Fitting a helical minibinder to dihydrofolate reductase

The site on this dihydrofolate reductase from Geodermatophilaceae posed a mixed chemical problem. Greasy leucine, phenylalanine and proline side chains lay beside arginines and loops with exposed backbone, so a binder had to cover nonpolar surface without stranding polar groups. All structures here were computed, and each reported change in binding is a prediction from the modelled interface, with nothing measured.

Target sequence: MTVGLIWAQAHGGVIGAEGGLPWHLPEDLALFRRLTTGSTVVMGRRTWESLPERFRPLPGRHNVVLTTDRGWSADGARSAHSVEQVLAEHESFWVIGGGAVYAAFLPHADRLVVTDVDADYPGDTWAPDLDGWTRSSRAPTEGWSVSGSAGLRYAVSEYVRPGRDPAVSQGSVDSTS

Starting binder sequence: MTAEELLKEMEKMIERVETGNEPFTEEDFEKLFELMDQFEKLMEDDSEDRRPFYSINKFLFLAYLSQEDEQ

A model of the two together, with the target as the first chain:
Amino acid sequence: MTVGLIWAQAHGGVIGAEGGLPWHLPEDLALFRRLTTGSTVVMGRRTWESLPERFRPLPGRHNVVLTTDRGWSADGARSAHSVEQVLAEHESFWVIGGGAVYAAFLPHADRLVVTDVDADYPGDTWAPDLDGWTRSSRAPTEGWSVSGSAGLRYAVSEYVRPGRDPAVSQGSVDSTS
Amino acid sequence: MTAEELLKEMEKMIERVETGNEPFTEEDFEKLFELMDQFEKLMEDDSEDRRPFYSINKFLFLAYLSQEDEQ
Repeated sequence: MTVGLIWAQAHGGVIGAEGGLPWHLPEDLALFRRLTTGSTVVMGRRTWESLPERFRPLPGRHNVVLTTDRGWSADGARSAHSVEQVLAEHESFWVIGGGAVYAAFLPHADRLVVTDVDADYPGDTWAPDLDGWTRSSRAPTEGWSVSGSAGLRYAVSEYVRPGRDPAVSQGSVDSTS
Repeated sequence: MTAEELLKEMEKMIERVETGNEPFTEEDFEKLFELMDQFEKLMEDDSEDRRPFYSINKFLFLAYLSQEDEQ
């Protein structure tokens, strides 16, 4: 099972503004497409509804929509009503937003792929706090990549969670093996 | 082109997809990326109204994410 979260953020963890994106970064679009094509993608209902109808479902992906509204359905989407349901029904997936859904899946995630945009933007949607996560790689290792688009600076990081769940550790330690 | 002219051109391309049920071609994406690059280069003042740009960025992101190798 592999649970991944993927997003891009500017300074202060900004991931969106007024239902849109404050920046244009084609390299991040290409990364996102490359990583999620052929996968199951999990999103909140608001994110699904923000997709223009012609892009619902996102093609080449199994679309899952997490919502507390048990009466909700849409053509092209599998609905789910809890994080536990998604984890039980899907072996590997990418969480693609919004902010509340990122927060809900963060405790279950195995990896994060985060694009950092080196700029300030006003926003109303933020990335979750990454306390307890370790950056396992950064491209470039130092400094910034420079986008062909207006010279915007960015870096792509992958994060992993250090160690195992404490519950598993307790069981192992108590044995004499 | 001016920033206003670029925005209007991008908005017209987006409107075609939203109302006409026509898919963006690879050529359309290349044109949109070029227009976005030109727009970014013309914007130098954060006090400029960037709000139309936010929705265009999201649309382009979603449209590009929706691209597949054609069958």

The 71-residue binder laid its third helix along the site, from the target's Ala17 to Arg61, while its second helix approached the target's His24 and Ser149. Mutations always refer to the binder. Each design was built on, and compared with, the best so far, called the working design.

With E27A, F33H and L65I, the modelled interface improved. The binder's His33 hydrogen-bonded to the target's His24, which phenylalanine could only lie against, and traded contact with target Leu29 for Pro26. Ile65 kept most of leucine's contacts, and position 27 had no steady partner either way. The new bond was a plausible but unisolated cause. This became the working design.

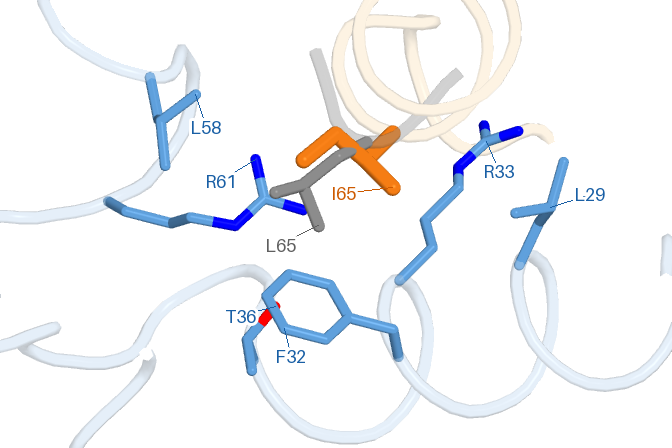
L65I near target Phe32, Arg33 and Leu58, with the old side chain gray, the new one orange and target residues blue. Only one of the repeated predictions is pictured each time, with dashes for its possible hydrogen bonds; some don't hold up in repeat predictions, and the text doesn't count them.

E22K, R51Y and K58L made the modelled interaction far weaker, leaving no reliable placement for the binder. Its Lys58 had hydrogen-bonded to the target's Gly19 and Ser50, which a leucine side chain cannot do, though losing Arg51 beside target Glu18 may also have mattered.

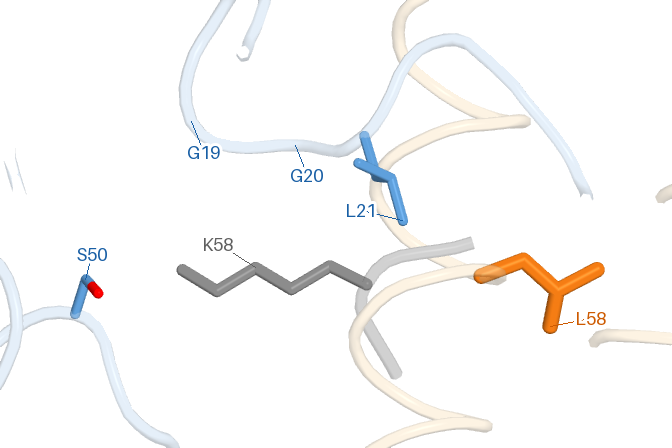
K58L laid onto the earlier pose, beside target Gly19, Gly20 and Ser50.

E40Q alone strengthened the modelled interaction. The glutamate had only grazed the target, whereas glutamine hydrogen-bonded to the target's His24 backbone and Ser149 and rested against His24 and Ala150. A neutral amide can donate hydrogen bonds and is easier to bury than a carboxylate, which probably explained the gain. Gln40 joined the working design.

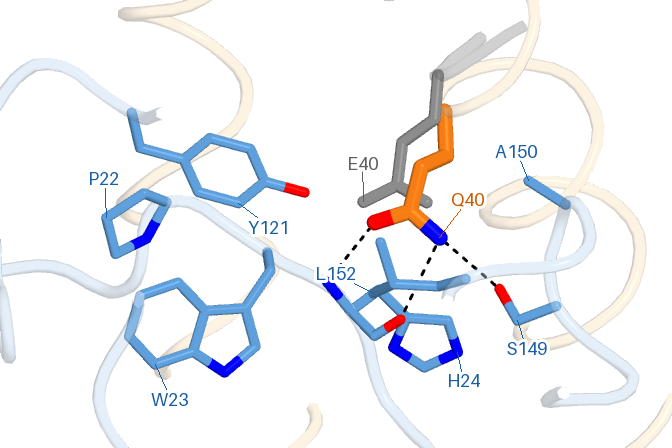
E40Q among target His24, Ser149 and Ala150.

The modelled interface deteriorated sharply under E18R, F53Y and Y64A, and the binder could not be placed with confidence. Its Phe53 had lain against target Pro22 and Trp23, and its Tyr64 against Leu29, Ala30 and Arg33. Disturbing either aromatic contact could have been responsible.

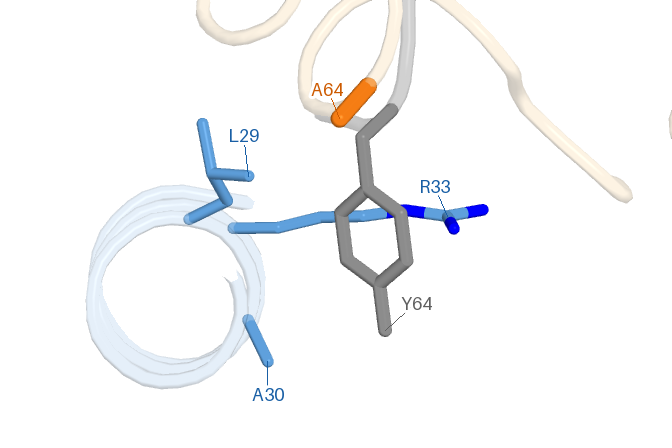
Y64A beside target Leu29, Ala30 and Arg33.

Y64F left the modelled interaction essentially unchanged. Phenylalanine covered the same three target residues, suggesting that the ring mattered more than its hydroxyl. The working design kept tyrosine.

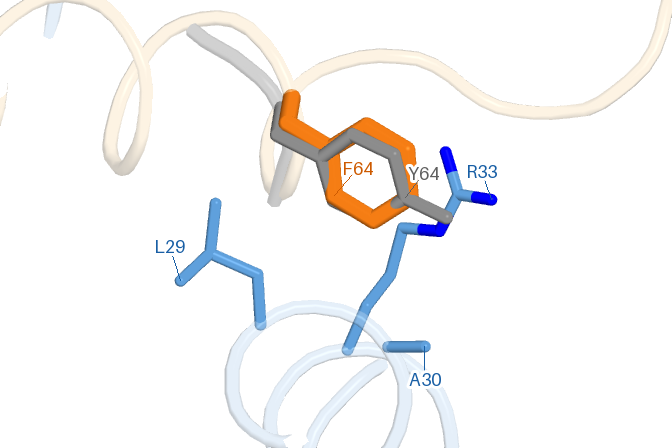
Y64F against target Leu29, Ala30 and Arg33.

After L60Q, the modelled interaction was far weaker and no dependable pose emerged. The binder's Leu60 had rested on the target's His24. Since this was the only mutation, the position seemed to need a nonpolar side chain, perhaps because a buried amide found no partners there.

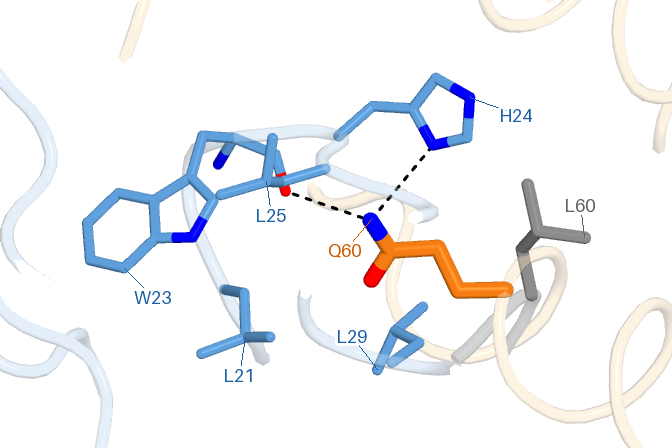
L60Q near target Trp23, His24 and Leu29.

Combining L60A, S66V and Q67L weakened the modelled interaction. The binder's Ala60 scarcely reached target His24, and Leu67 lost the backbone hydrogen bond to target Arg33. Val66 met the same target residues as serine, Phe55 and Pro59. Thinner packing at position 60 was one likely contributor.

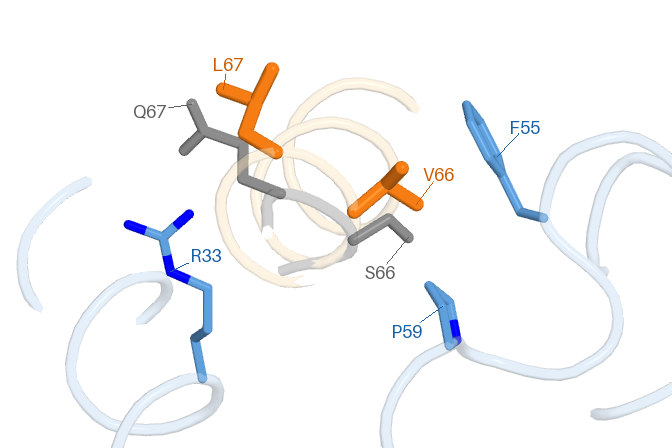
S66V and Q67L with target Arg33, Phe55 and Pro59.

E22A, R51I and F61Y brought a large deterioration of the modelled interface, with no trustworthy binding arrangement. The binder's Phe61 had sat among target Leu21, Leu29 and Phe32, an oily setting for an added hydroxyl. The binder's Arg51 was also replaced, so the cause stayed uncertain.

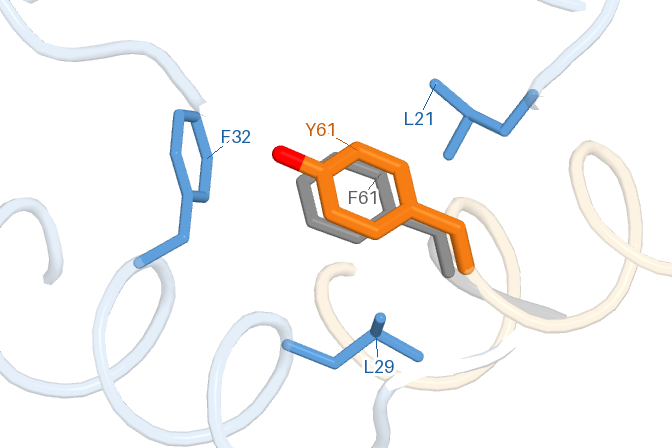
F61Y among target Leu21, Leu29 and Phe32.

The design carrying D37Q, F61G and S66G had a much weaker modelled interaction. Glycine at 61 all but vacated that oily patch, and glycine at 66 withdrew from target Phe55 and Pro59. Gln37 lost aspartate's hydrogen bond to the target's Ala150 backbone. The paired glycines may also have loosened the third helix.

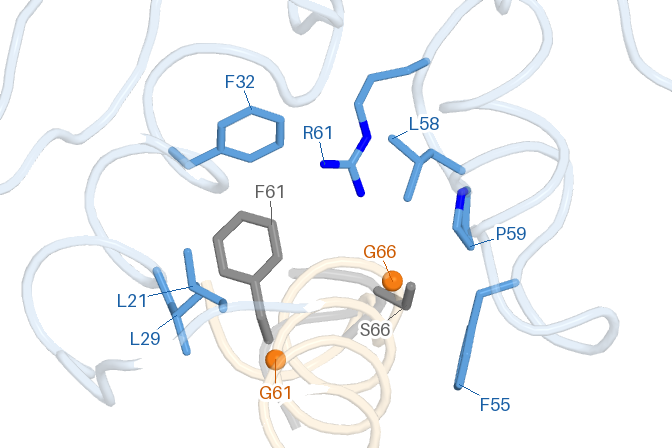
F61G and S66G facing target Leu21, Leu29, Phe32, Phe55 and Pro59.

With V17Q, M36R and K58R, the modelled interface deteriorated. The binder's Arg58 still bonded to target Ser50 but no longer to the Gly19 backbone, and Gln17 lost a backbone bond to target Arg54. Arg36 put a charge against target His24, where methionine had offered a nonpolar surface. Any of these might have contributed.

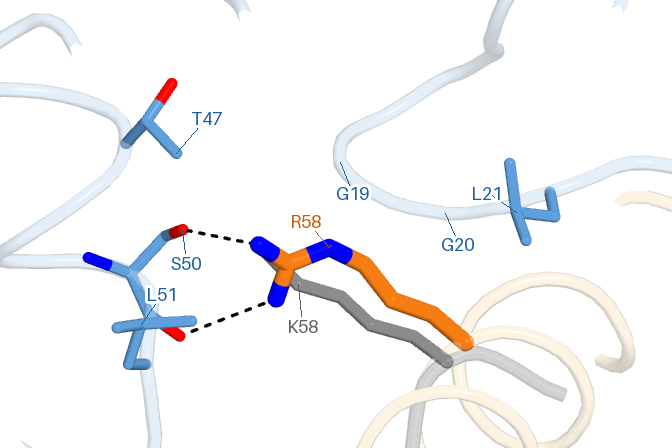
K58R beside target Gly19, Gly20 and Ser50.

D37G, E44Y and L62A made the modelled interaction far stronger. Glutamate at 44 had hardly met the target, but tyrosine reached Tyr121 and Pro122 and hydrogen-bonded to the Pro22 backbone. Ala62 gave up target Leu51 while keeping Pro52 and Phe55, and Gly37 largely released Ser149 and Ala150. The binder's Lys58 shifted to bond with the target's Glu18 backbone. The tyrosine offered the most visible gain, although the smaller residues may have helped the helices settle. All three entered the working design.

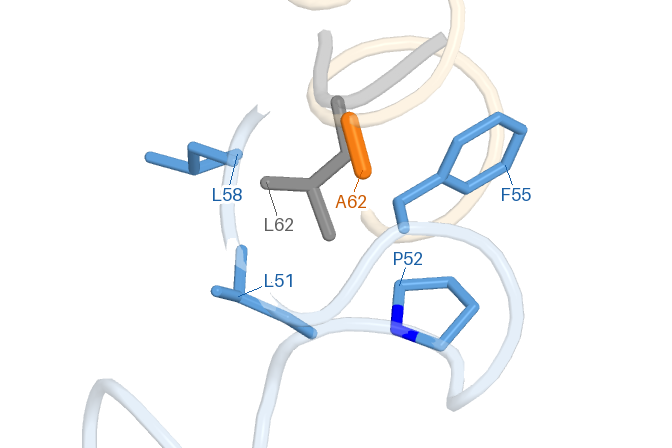
L62A beside target Leu51, Pro52 and Phe55.

The modelled interaction grew weaker with S66T. Threonine still touched target Phe55 and Pro59, but the binder's Phe59 lost target Pro52. The branched side chain may have nudged the helix, a cost that a new salt bridge from binder Glu18 to target Arg54 evidently did not repay.

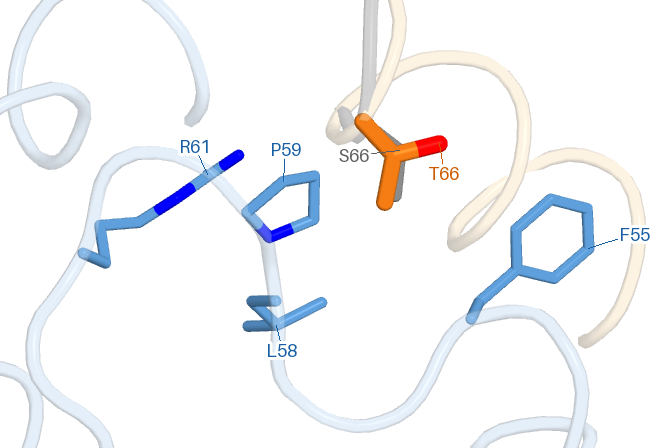
S66T near target Phe55 and Pro59.

E68P made no appreciable difference to the modelled interface. Neither residue held a steady target contact from this loop beyond the third helix, and the mutation was not kept.

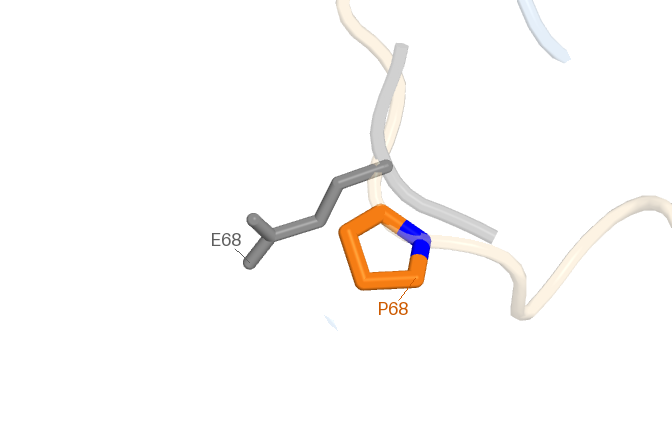
E68P, with no target residue close enough to draw.

Together, F24L, L60A and S66T greatly weakened the modelled interaction. Ala60 again barely reached target His24, and the binder's Phe61 lost target Phe32. The drop exceeded that of S66T alone, implicating L60A or F24L. Binder position 24 had no steady target contact, so any effect there was probably indirect.

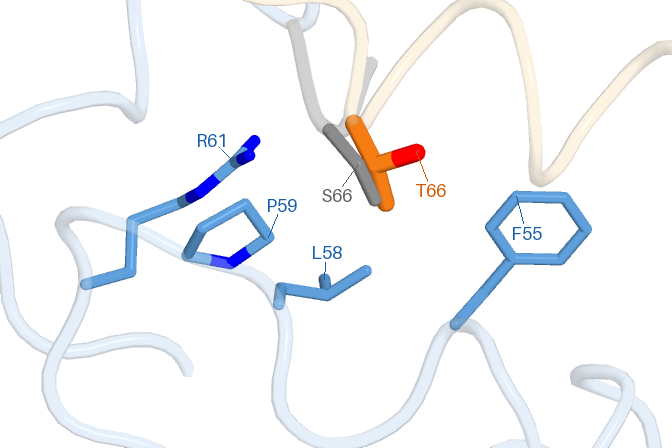
S66T with target Phe55, Leu58 and Pro59.

G37S, Y64A and S66T caused the modelled interface to deteriorate markedly. The binder's Ser37 gained a bond to the target's Ser149 backbone, but Ala64 lost the ring's packing against target Ala30 and Arg33. That missing ring plausibly added to the penalty already seen for threonine.

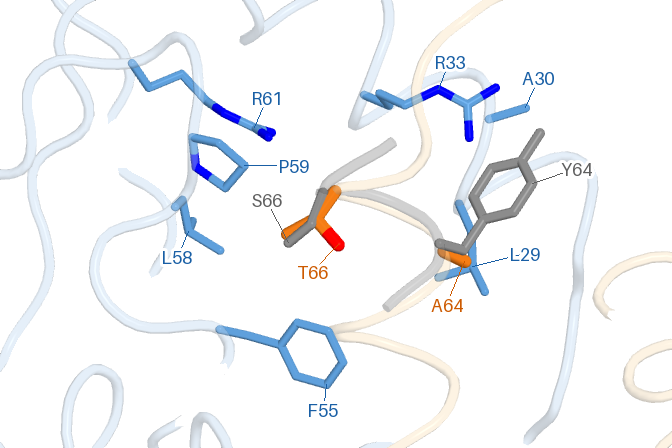
Y64A and S66T along target Leu29, Ala30, Arg33, Phe55 and Pro59.

A far weaker modelled interaction followed Q40L, Y44R and F53N. Leu40 lost the bond to the target's His24 backbone, Arg44 found no steady partner, and Asn53 no longer covered target Pro22, Trp23 and His24. Three holds on one target loop vanished at once, so their shares could not be separated.

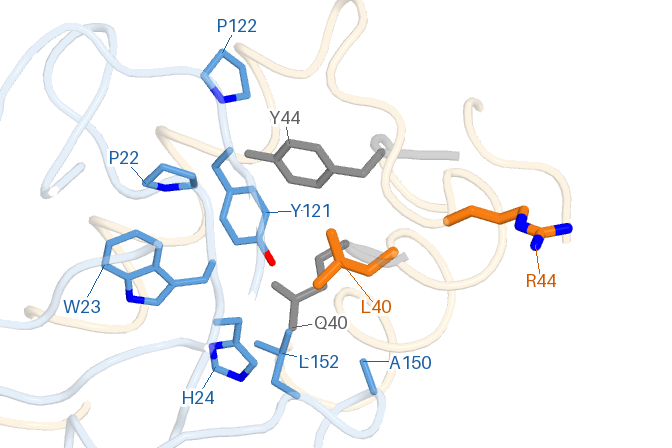
Q40L and Y44R near target Pro22, His24, Tyr121 and Pro122.

Under K58I, F59L and F61W, the modelled interface deteriorated. The binder's Ile58 could not bond to the target's Glu18 backbone, and Leu59 lost target Arg54. Trp61 reached target Leu51 and Leu58 but left Leu21. Its wider reach did not rescue the combination, though its own effect was unknown.

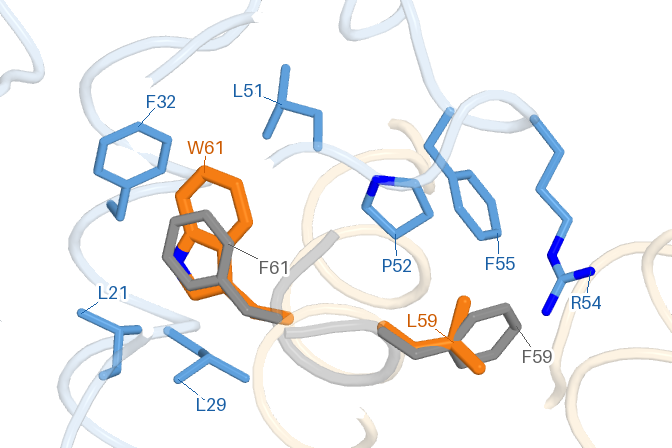
F61W and F59L among target Leu29, Phe32, Leu51, Pro52 and Phe55.

Q40D, R50L and Y54D left the modelled interaction much weaker, without a credible pose. The binder's Gln40 had bonded to the target's His24 backbone, and its Tyr54 had covered target Ala17 and Glu18. Aspartate is short and a poor hydrogen-bond donor, and at 54 it may have been repelled by that glutamate. The binder's Arg50 had only brushed target Pro122.

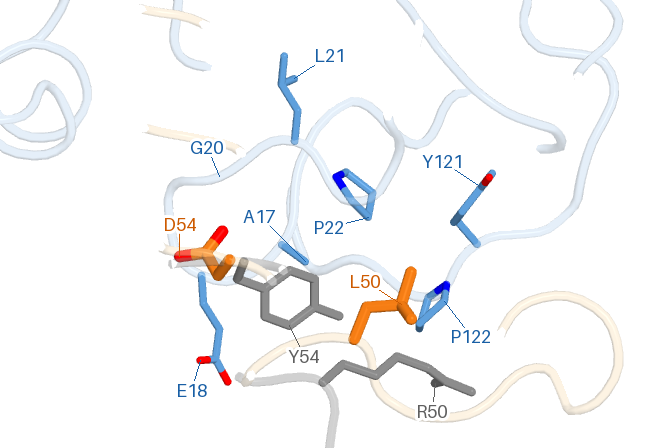
Y54D and R50L near target Ala17, Glu18 and Pro122.

The best design overall carried E27A, F33H, D37G, E40Q, E44Y, L62A and L65I. Its modelled interface was confidently predicted and greatly improved over the start.

Its sequence: MTAEELLKEMEKMIERVETGNEPFTEADFEKLHELMGQFQKLMYDDSEDRRPFYSINKFLFAAYISQEDEQ

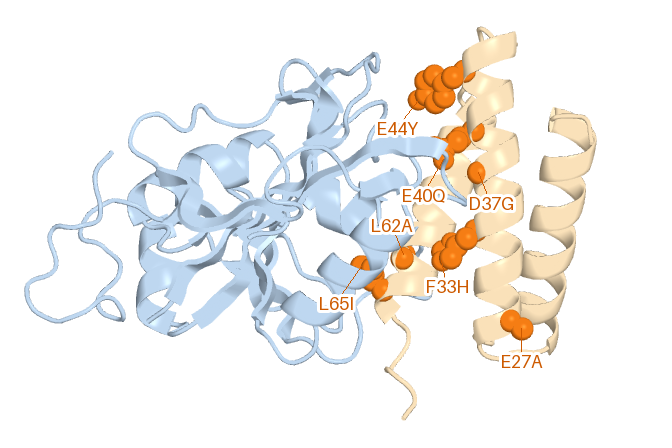
The final complex, with the target pale blue, the binder pale orange and side chains differing from the start as orange spheres.

The predictions favored a nonpolar face on the binder's third helix: Leu60 against target His24, Phe61 among target Leu21, Leu29 and Phe32, and tyrosine or phenylalanine at 64 over target Ala30 and Arg33. Binder Phe53, Tyr54 and Phe59 extended that face, while alanine at 62 and serine at 66 sufficed beside target Phe55.

Around the target's Glu18 to His24 loop, the predictions favored hydrogen-bond donors, supplied by binder His33, Gln40, Tyr44, Asn57 and Lys58. They disfavored glutamine at 60, threonine at 66, and combinations that removed the aromatic rings or replaced Lys58. Single mutations supported the preferences at 40, 60 and 66 and the tolerance of phenylalanine at 64; the rest were inferred from contacts and grouped mutations.